The starting design was a 70-residue minibinder that lay with its second helix across the strands and neighboring loops of a bacterial protein from the glyoxalase/bleomycin resistance protein/dioxygenase superfamily. All structures and binding outcomes described here were computed, not measured.

Target sequence: MRDPIFNETLQLGIVVRDLEATVRRYEEDYGIGPWTFAQIDLGEANNYREYGRPDERSNRIAVAWVGQVMWELIEPLDEEGIFAHFLSEKGEGIHHVAVGTPNFYETVAGTERENKLMLSCEFSGIDIAYLDTQRNLGVTIEIASGMPGDREDSDVT

Starting binder: PSLPRQNKLIMDVLSDMVDVVQDGIENGETDPLVREILKILFHQLERAFFRALMMRRLALLDGEKDDDDQ

The two are predicted to dock like this:
Amino acid sequence: MRDPIFNETLQLGIVVRDLEATVRRYEEDYGIGPWTFAQIDLGEANNYREYGRPDERSNRIAVAWVGQVMWELIEPLDEEGIFAHFLSEKGEGIHHVAVGTPNFYETVAGTERENKLMLSCEFSGIDIAYLDTQRNLGVTIEIASGMPGDREDSDVT
Amino acid sequence: PSLPRQNKLIMDVLSDMVDVVQDGIENGETDPLVREILKILFHQLERAFFRALMMRRLALLDGEKDDDDQ
Repeated sequence: MRDPIFNETLQLGIVVRDLEATVRRYEEDYGIGPWTFAQIDLGEANNYREYGRPDERSNRIAVAWVGQVMWELIEPLDEEGIFAHFLSEKGEGIHHVAVGTPNFYETVAGTERENKLMLSCEFSGIDIAYLDTQRNLGVTIEIASGMPGDREDSDVT
Repeated sequence: PSLPRQNKLIMDVLSDMVDVVQDGIENGETDPLVREILKILFHQLERAFFRALMMRRLALLDGEKDDDDQ
């Protein structure tokens, strides 16, 4: 078996239609919380791209910790884009998992060469990528630069 | 120090610890049982780092400033 290139499951990204109503159900029906709310606006300043094309998106999010994994609820504020299309095509549900990776930039470069990079951006000095893995893995993989063990001078061979 | 700064300091410490642990994992002379313990430690450090990272990101979005912000 090959050495893993994805280390640890860190986050679940869950797309929903109504953020506050969904949080209320998590809290009241299942005791999952507390939740922290934020709005994420990404655009040119973040080098935001969907499938290689520059774009702008705004999302409202809520995050909570379930054990050591962060659950992120995402309500897209735009009618287009990867989360809006997910809602249209699949309804509410798990969109992506964030995993640790020791080889962020090598992975992104390989993914771009295969035209399988769904999303890329920069936020607060961290590069983020979504890999277009839904069809072959059943879930979109998210990775980020600067995670522990990320060795940018790692041998590319 | 501010909450984002505290989280950044924690991230730096955890990253240093991961480097040491990872070096031990990759060393061919490391005892196999010790290597397995180091792998467990690596995963726990990675989780702690991610939590500090997320807390820092959320605090910065809420308008808190890093103490050494230029």

In the middle of the interface, the binder's F50 rested against the target's L10, Q11, W65, M70 and M147. Beside it, F49 met the target's M147 and P148, while R51 and M54 leaned on the target's W65. Binder residues L53, R57, L58 and L61 extended the contact to the target's I126, F123, T36 and I40. Earlier in that helix, H43, E46 and R47 gathered around the target's E8. From the first helix, V18 touched the target's P148, and Q22 and D23 reached its R151.

Trial 1 combined E26I with E46D, and the variant underperformed the starting design in silico. Binder E26 had only grazed the target's R151, while E46 had sat against its P148 and near its E8. Aspartate keeps the negative charge on a shorter side chain, but the variant could not be placed reliably on the target, and the effects of the two edits could not be separated.

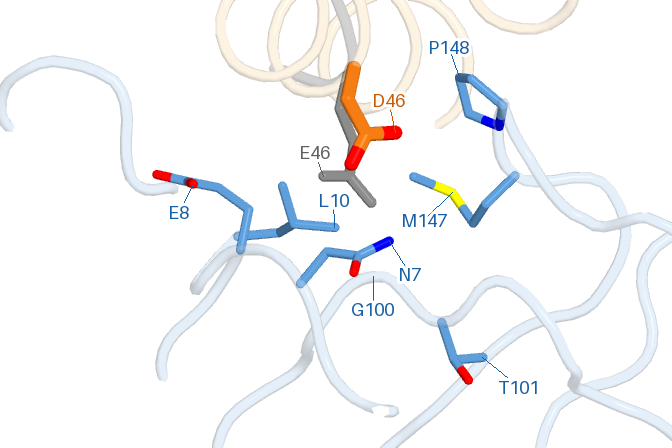
E46D laid onto the earlier design's pose, with the old side chain in gray, the new one in orange and target residues, including E8, M147 and P148, in blue. Here and below, any dashes link polar atoms that lie close in one sampled model; the text follows the consensus of the predictions, so the two can differ.

Trial 2, D23Y, left the binder about as likely to bind, by the model. The aspartate had formed a salt bridge with the target's R151, whereas the tyrosine found no lasting partner. That bridge apparently contributed little, as is common for charge pairs exposed to water.

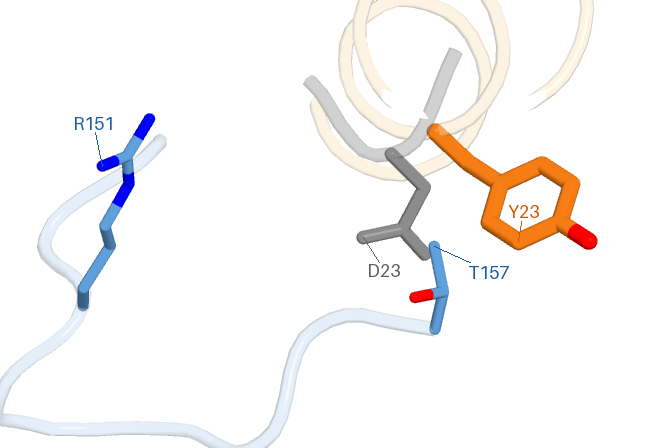
D23Y with the target's R151 and T157.

In trial 3, H43R performed on a par with the start in silico. Histidine's hydrogen bond to the target's E8 gave way to an arginine that lay against E8 and formed a salt bridge with it. Exchanging one polar contact for another brought no evident benefit.

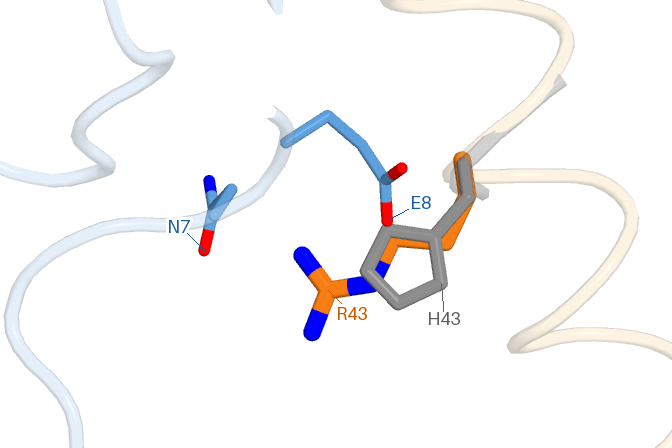
H43R beside the target's N7 and E8.

Trial 4 paired E46L with R51I and was less likely to bind, by the model. Leucine removed the negative charge near the target's E8, and isoleucine replaced a long arginine that had rested on the target's W65. No dependable bound arrangement emerged, and either edit could have been responsible.

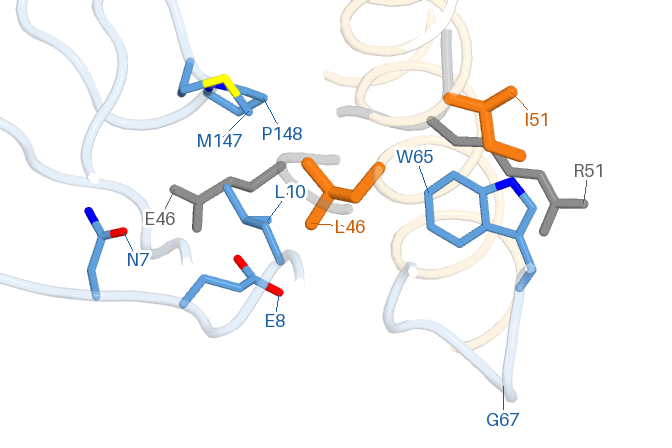
E46L and R51I with target residues including E8, W65 and P148.

F49V, in trial 5, underperformed in silico. The phenylalanine ring had covered the target's M147 and P148, and with valine the binder's placement became uncertain. A small, branched side chain probably could not span the same stretch of loop.

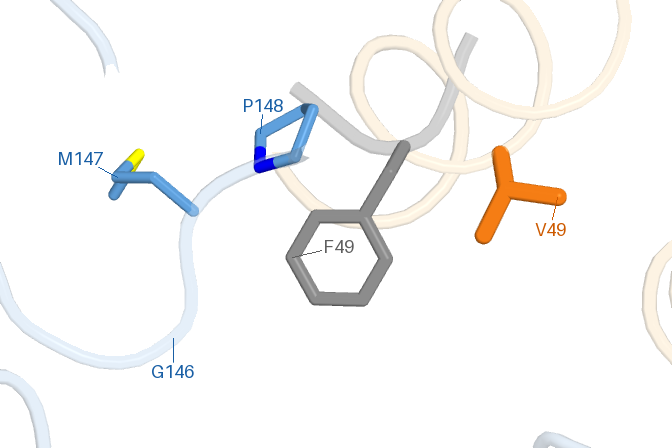
F49V next to the target's G146, M147 and P148.

Trial 6 made the edit F50L, which left the design less likely to bind, by the model. F50 had linked the target's L10, Q11, W65 and M70 on the strands with M147 in the loop. The variant had no well-defined position to inspect, but leucine is also hydrophobic, so the size or flat shape of the ring probably mattered. The starting design remained the current lead.

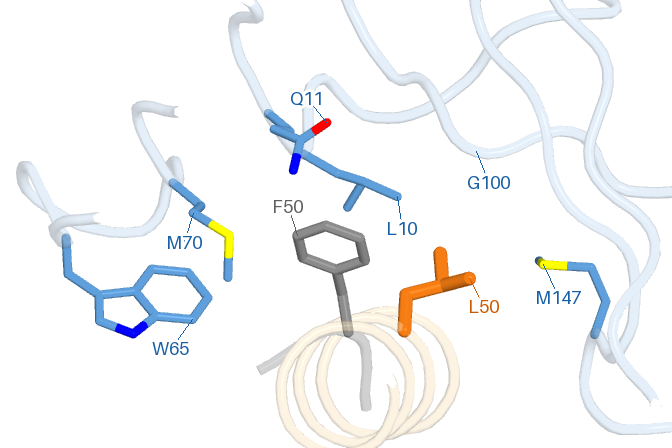
F50L among the target's L10, Q11, W65, M70 and M147.

Trial 7 introduced E46R, which outperformed the current lead in silico by a wide margin. Glutamate had held a negative charge close to the target's E8. Arginine instead formed salt bridges with the target's E8 and D150, lay against E8 and M147, and hydrogen-bonded to the backbone of P148. The likely explanation is that a repulsion became an attraction, with one long side chain tying two target loops together.

Elsewhere, the binder's M55 came onto the target's W65 as F50 left it, and the binder's R47 no longer pressed against the target's E8. E46R was carried forward in the current lead.

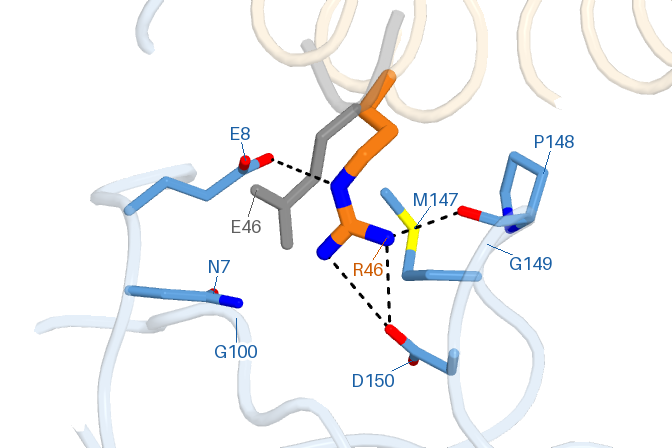
E46R with the target's E8, M147, P148 and D150.

With F49L, trial 8 was far less likely to bind than the current lead, by the model. Once the ring facing the target's M147 and P148 was gone, the complex could no longer be modelled with confidence. Leucine is larger than valine and suits a helix well, so this result pointed toward a need for an aromatic ring.

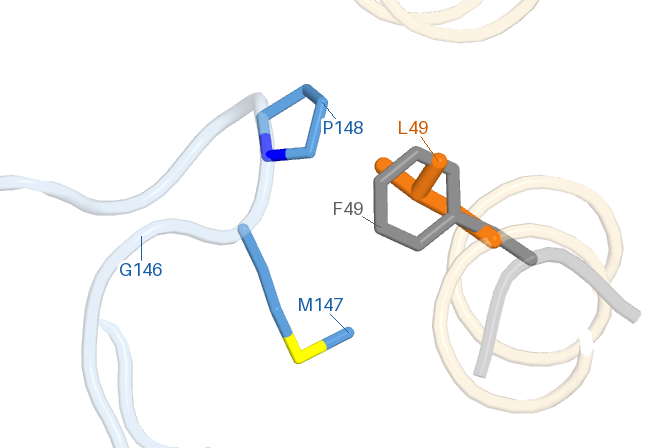
F49L alongside the target's G146, M147 and P148.

Trial 9 joined H43R to L61I and roughly matched the current lead in silico. Binder R43 still touched the target's E8 but lost histidine's hydrogen bond to it and the contact with N7. Binder I61 kept the target's F123 and added I40. New hydrogen bonds reached the target's Q68 and T9, but binder R46 lost its salt bridge to E8, and F50 slipped off the target's Q11 and M70. Gains and losses may have cancelled, and neither edit was kept.

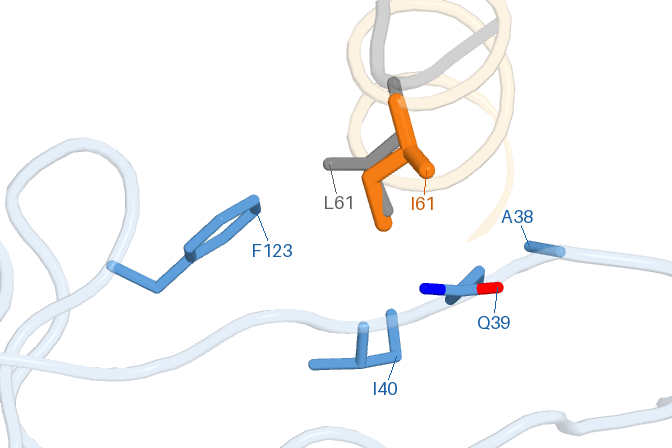
L61I near the target's A38, I40 and F123.

In trial 10, Q22N and R51M together underperformed badly in silico. Binder Q22 had touched the target's G149 and hydrogen-bonded to its backbone, while the shorter asparagine made no consistent contact. Binder M51 stayed on the target's W65, which regained the binder's F50 and lost its M55. The missing hydrogen bond or the loss of a positive charge beside an aromatic ring could each have been costly, but the trial did not distinguish them.

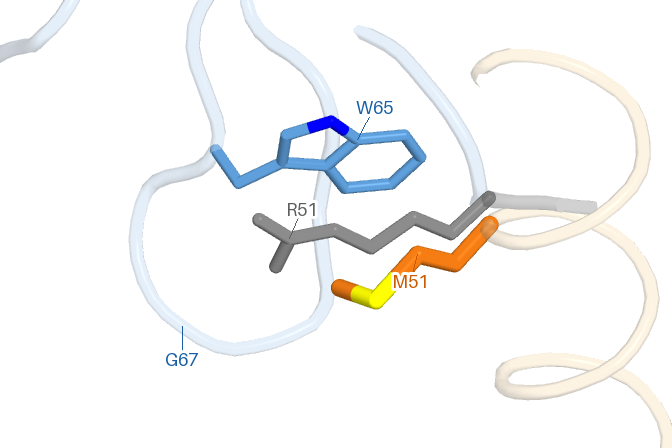
R51M with the target's W65 and G67.

Trial 11, combining V18M and Q44S, was less likely to bind, by the model. Methionine touched the target's P148 as valine had, and position 44 went from brushing the target's Q68 to making a backbone hydrogen bond with it. These contacts did not explain the decline.

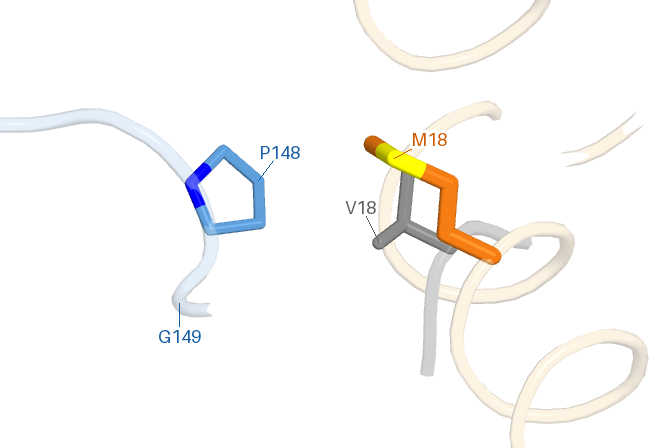
V18M beside the target's P148 and G149.

Trial 12 brought in R46K and L61V and underperformed the current lead in silico. Lysine preserved the salt bridges to the target's E8 and D150 but lacked arginine's hydrogen bond to the P148 backbone. Valine touched the target's I40 as well as F123. Meanwhile, binder Q44 gained a hydrogen bond to the target's Q68, and Q22 fitted less closely against the target's G149. Arginine's broad hydrogen-bonding tip may offer more than charge alone, although L61V could also account for the result.

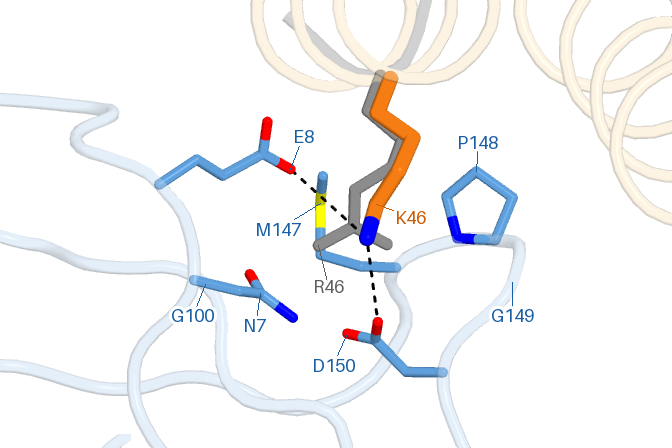
R46K among the target's E8, M147, P148 and D150.

Q44N, in trial 13, made no appreciable difference in silico. Glutamine and asparagine both merely skimmed the target's Q68, so there seemed to be little to lose by shortening the side chain.

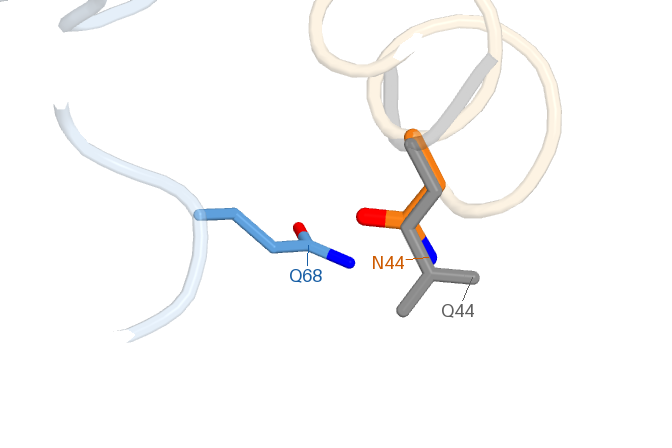
Q44N and the target's Q68.

Trial 14 tested D62N, and the variant was more likely to bind, by the model. Aspartate had made no persistent contact, but asparagine hydrogen-bonded to the backbone of F37 in a target strand. An amide can donate a hydrogen bond where a carboxylate can only accept one, which may explain the gain. The binder's L53 also settled against the target's I126, while L61 lost touch with the target's F123. D62N joined E46R in the current lead.

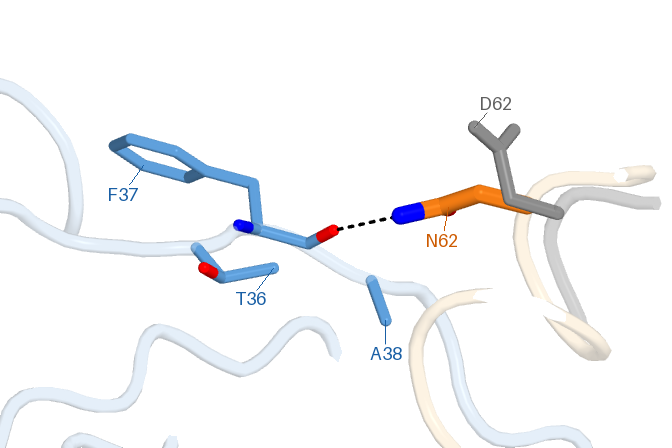
D62N alongside the target's T36, F37 and A38.

Trial 15 combined R47I and R57I and outperformed the current lead in silico. Binder R47 had formed a salt bridge with the target's E8 and touched Q68, whereas I47 simply rested against E8. Position 57 shifted from the target's F123 to S124, and binder L61 recovered its contact with F123. Compact side chains give up less freedom on binding than arginines do, which may have helped, though neither edit was tested alone. Both were carried forward.

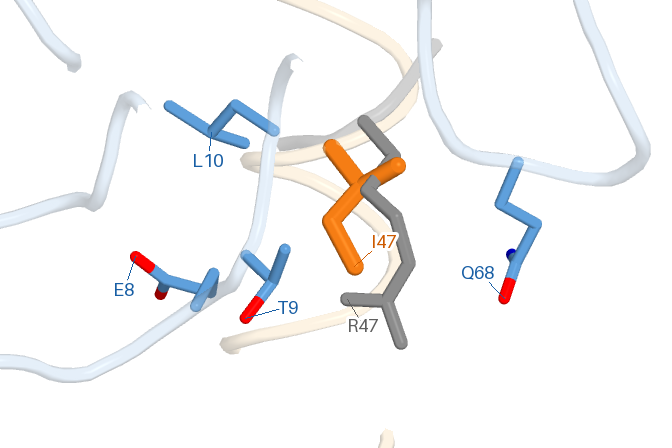
R47I with the target's E8, T9, L10 and Q68.

In trial 16, F49P made the design much less likely to bind, by the model. The ring that had lain on the target's M147 and P148 was removed, and no trustworthy placement was found. Proline also lacks the backbone hydrogen that a helix relies on, so it may have distorted the main binding helix.

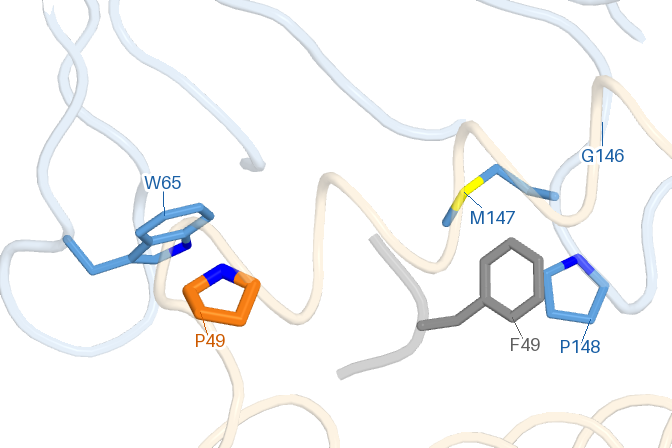
F49P laid onto the earlier design's pose, with the target's W65, M147 and P148.

Trial 17, Q22H, came out about level with the current lead in silico and was not retained. Glutamine's hydrogen bond to the backbone of the target's G149 was reduced to a glancing contact. That bond thus appeared dispensable here, which casts some suspicion on R51M in trial 10, although both the replacement at position 22 and the surrounding design differed.

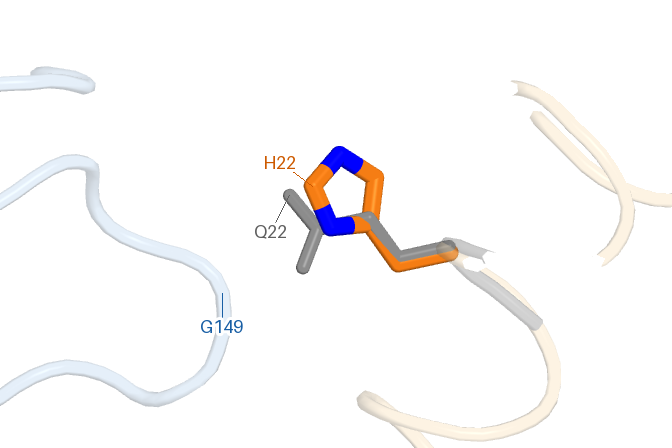
Q22H near the target's G149.

With H43S, trial 18 was about as likely to bind as the current lead, by the model. Serine gave up the contact with the target's N7 but still touched E8 and hydrogen-bonded to it. Together with the arginine variants, this suggested that polar side chains of quite different sizes could serve here. Histidine stayed.

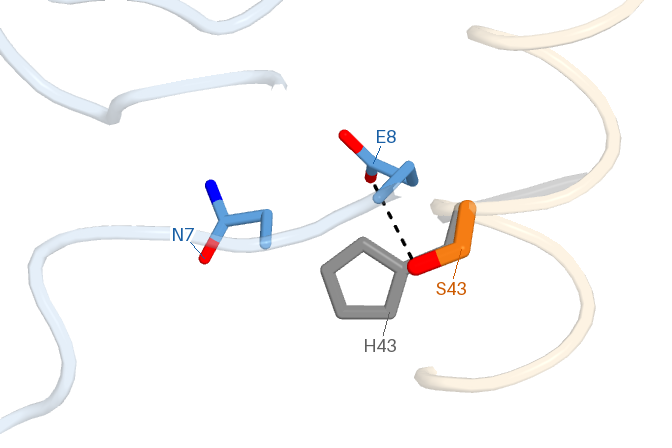
H43S next to the target's N7 and E8.

Trial 19 introduced F49Y, which performed much like the current lead in silico and did not replace it. Tyrosine lay on the target's M147 and P148 just as phenylalanine had. Set against valine, leucine and proline, this supported the inference that the aromatic ring was the important feature.

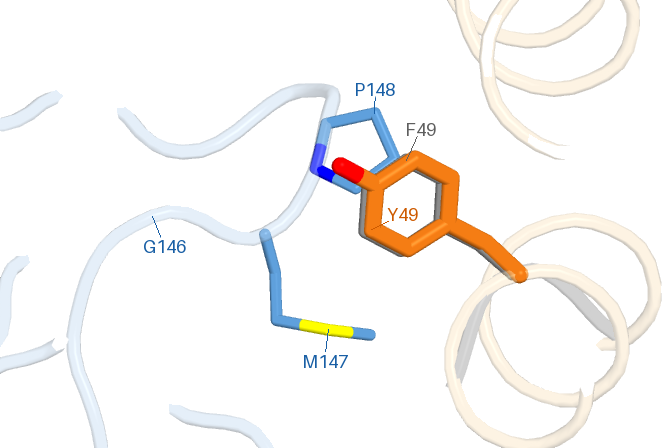
F49Y with the target's G146, M147 and P148.

The best design overall was the one from trial 15, carrying E46R, R47I, R57I and D62N. By the model, it was far more likely to bind than the starting design, and its interface was predicted with confidence.

Final binder: PSLPRQNKLIMDVLSDMVDVVQDGIENGETDPLVREILKILFHQLRIAFFRALMMRILALLNGEKDDDDQ

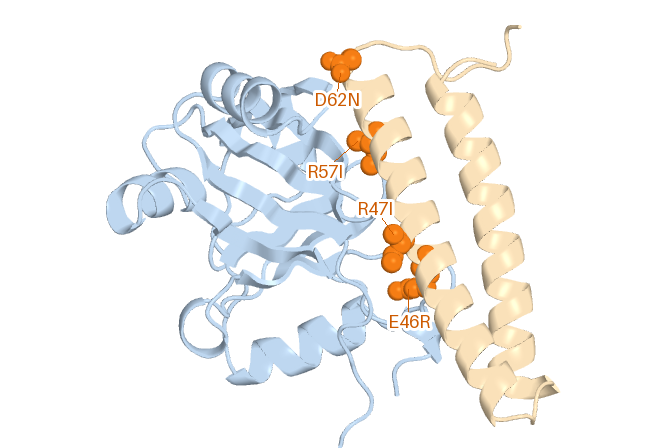
The whole final complex, with the target in pale blue, the binder in pale orange and the side chains that differ from the start as orange spheres.

For this target, the predictions favor a helix with an aromatic center and a well-placed positive charge. Binder position 46 is best served by arginine, which reaches the target's acidic E8 and D150 and the backbone of P148. Position 49 favors phenylalanine or tyrosine against the target's M147 and P148, and position 50 favors phenylalanine against L10, Q11, M70 and M147. The binder's R51, M54 and M55 surround the target's W65, and its L53, L58 and L61 continue the hydrophobic contact along the strands. Asparagine is preferred to aspartate at position 62, beside the target's F37 backbone, and isoleucines at 47 and 57 are favored as a pair. Binder positions 22, 23, 43 and 44 each tolerated the single edits tried there.

The predictions argue against an acidic residue at binder position 46, a non-aromatic one at 49, especially proline, and leucine in place of F50. Replacing the binder's R51 also calls for caution, since both variants that did so underperformed in silico, although each carried a second edit.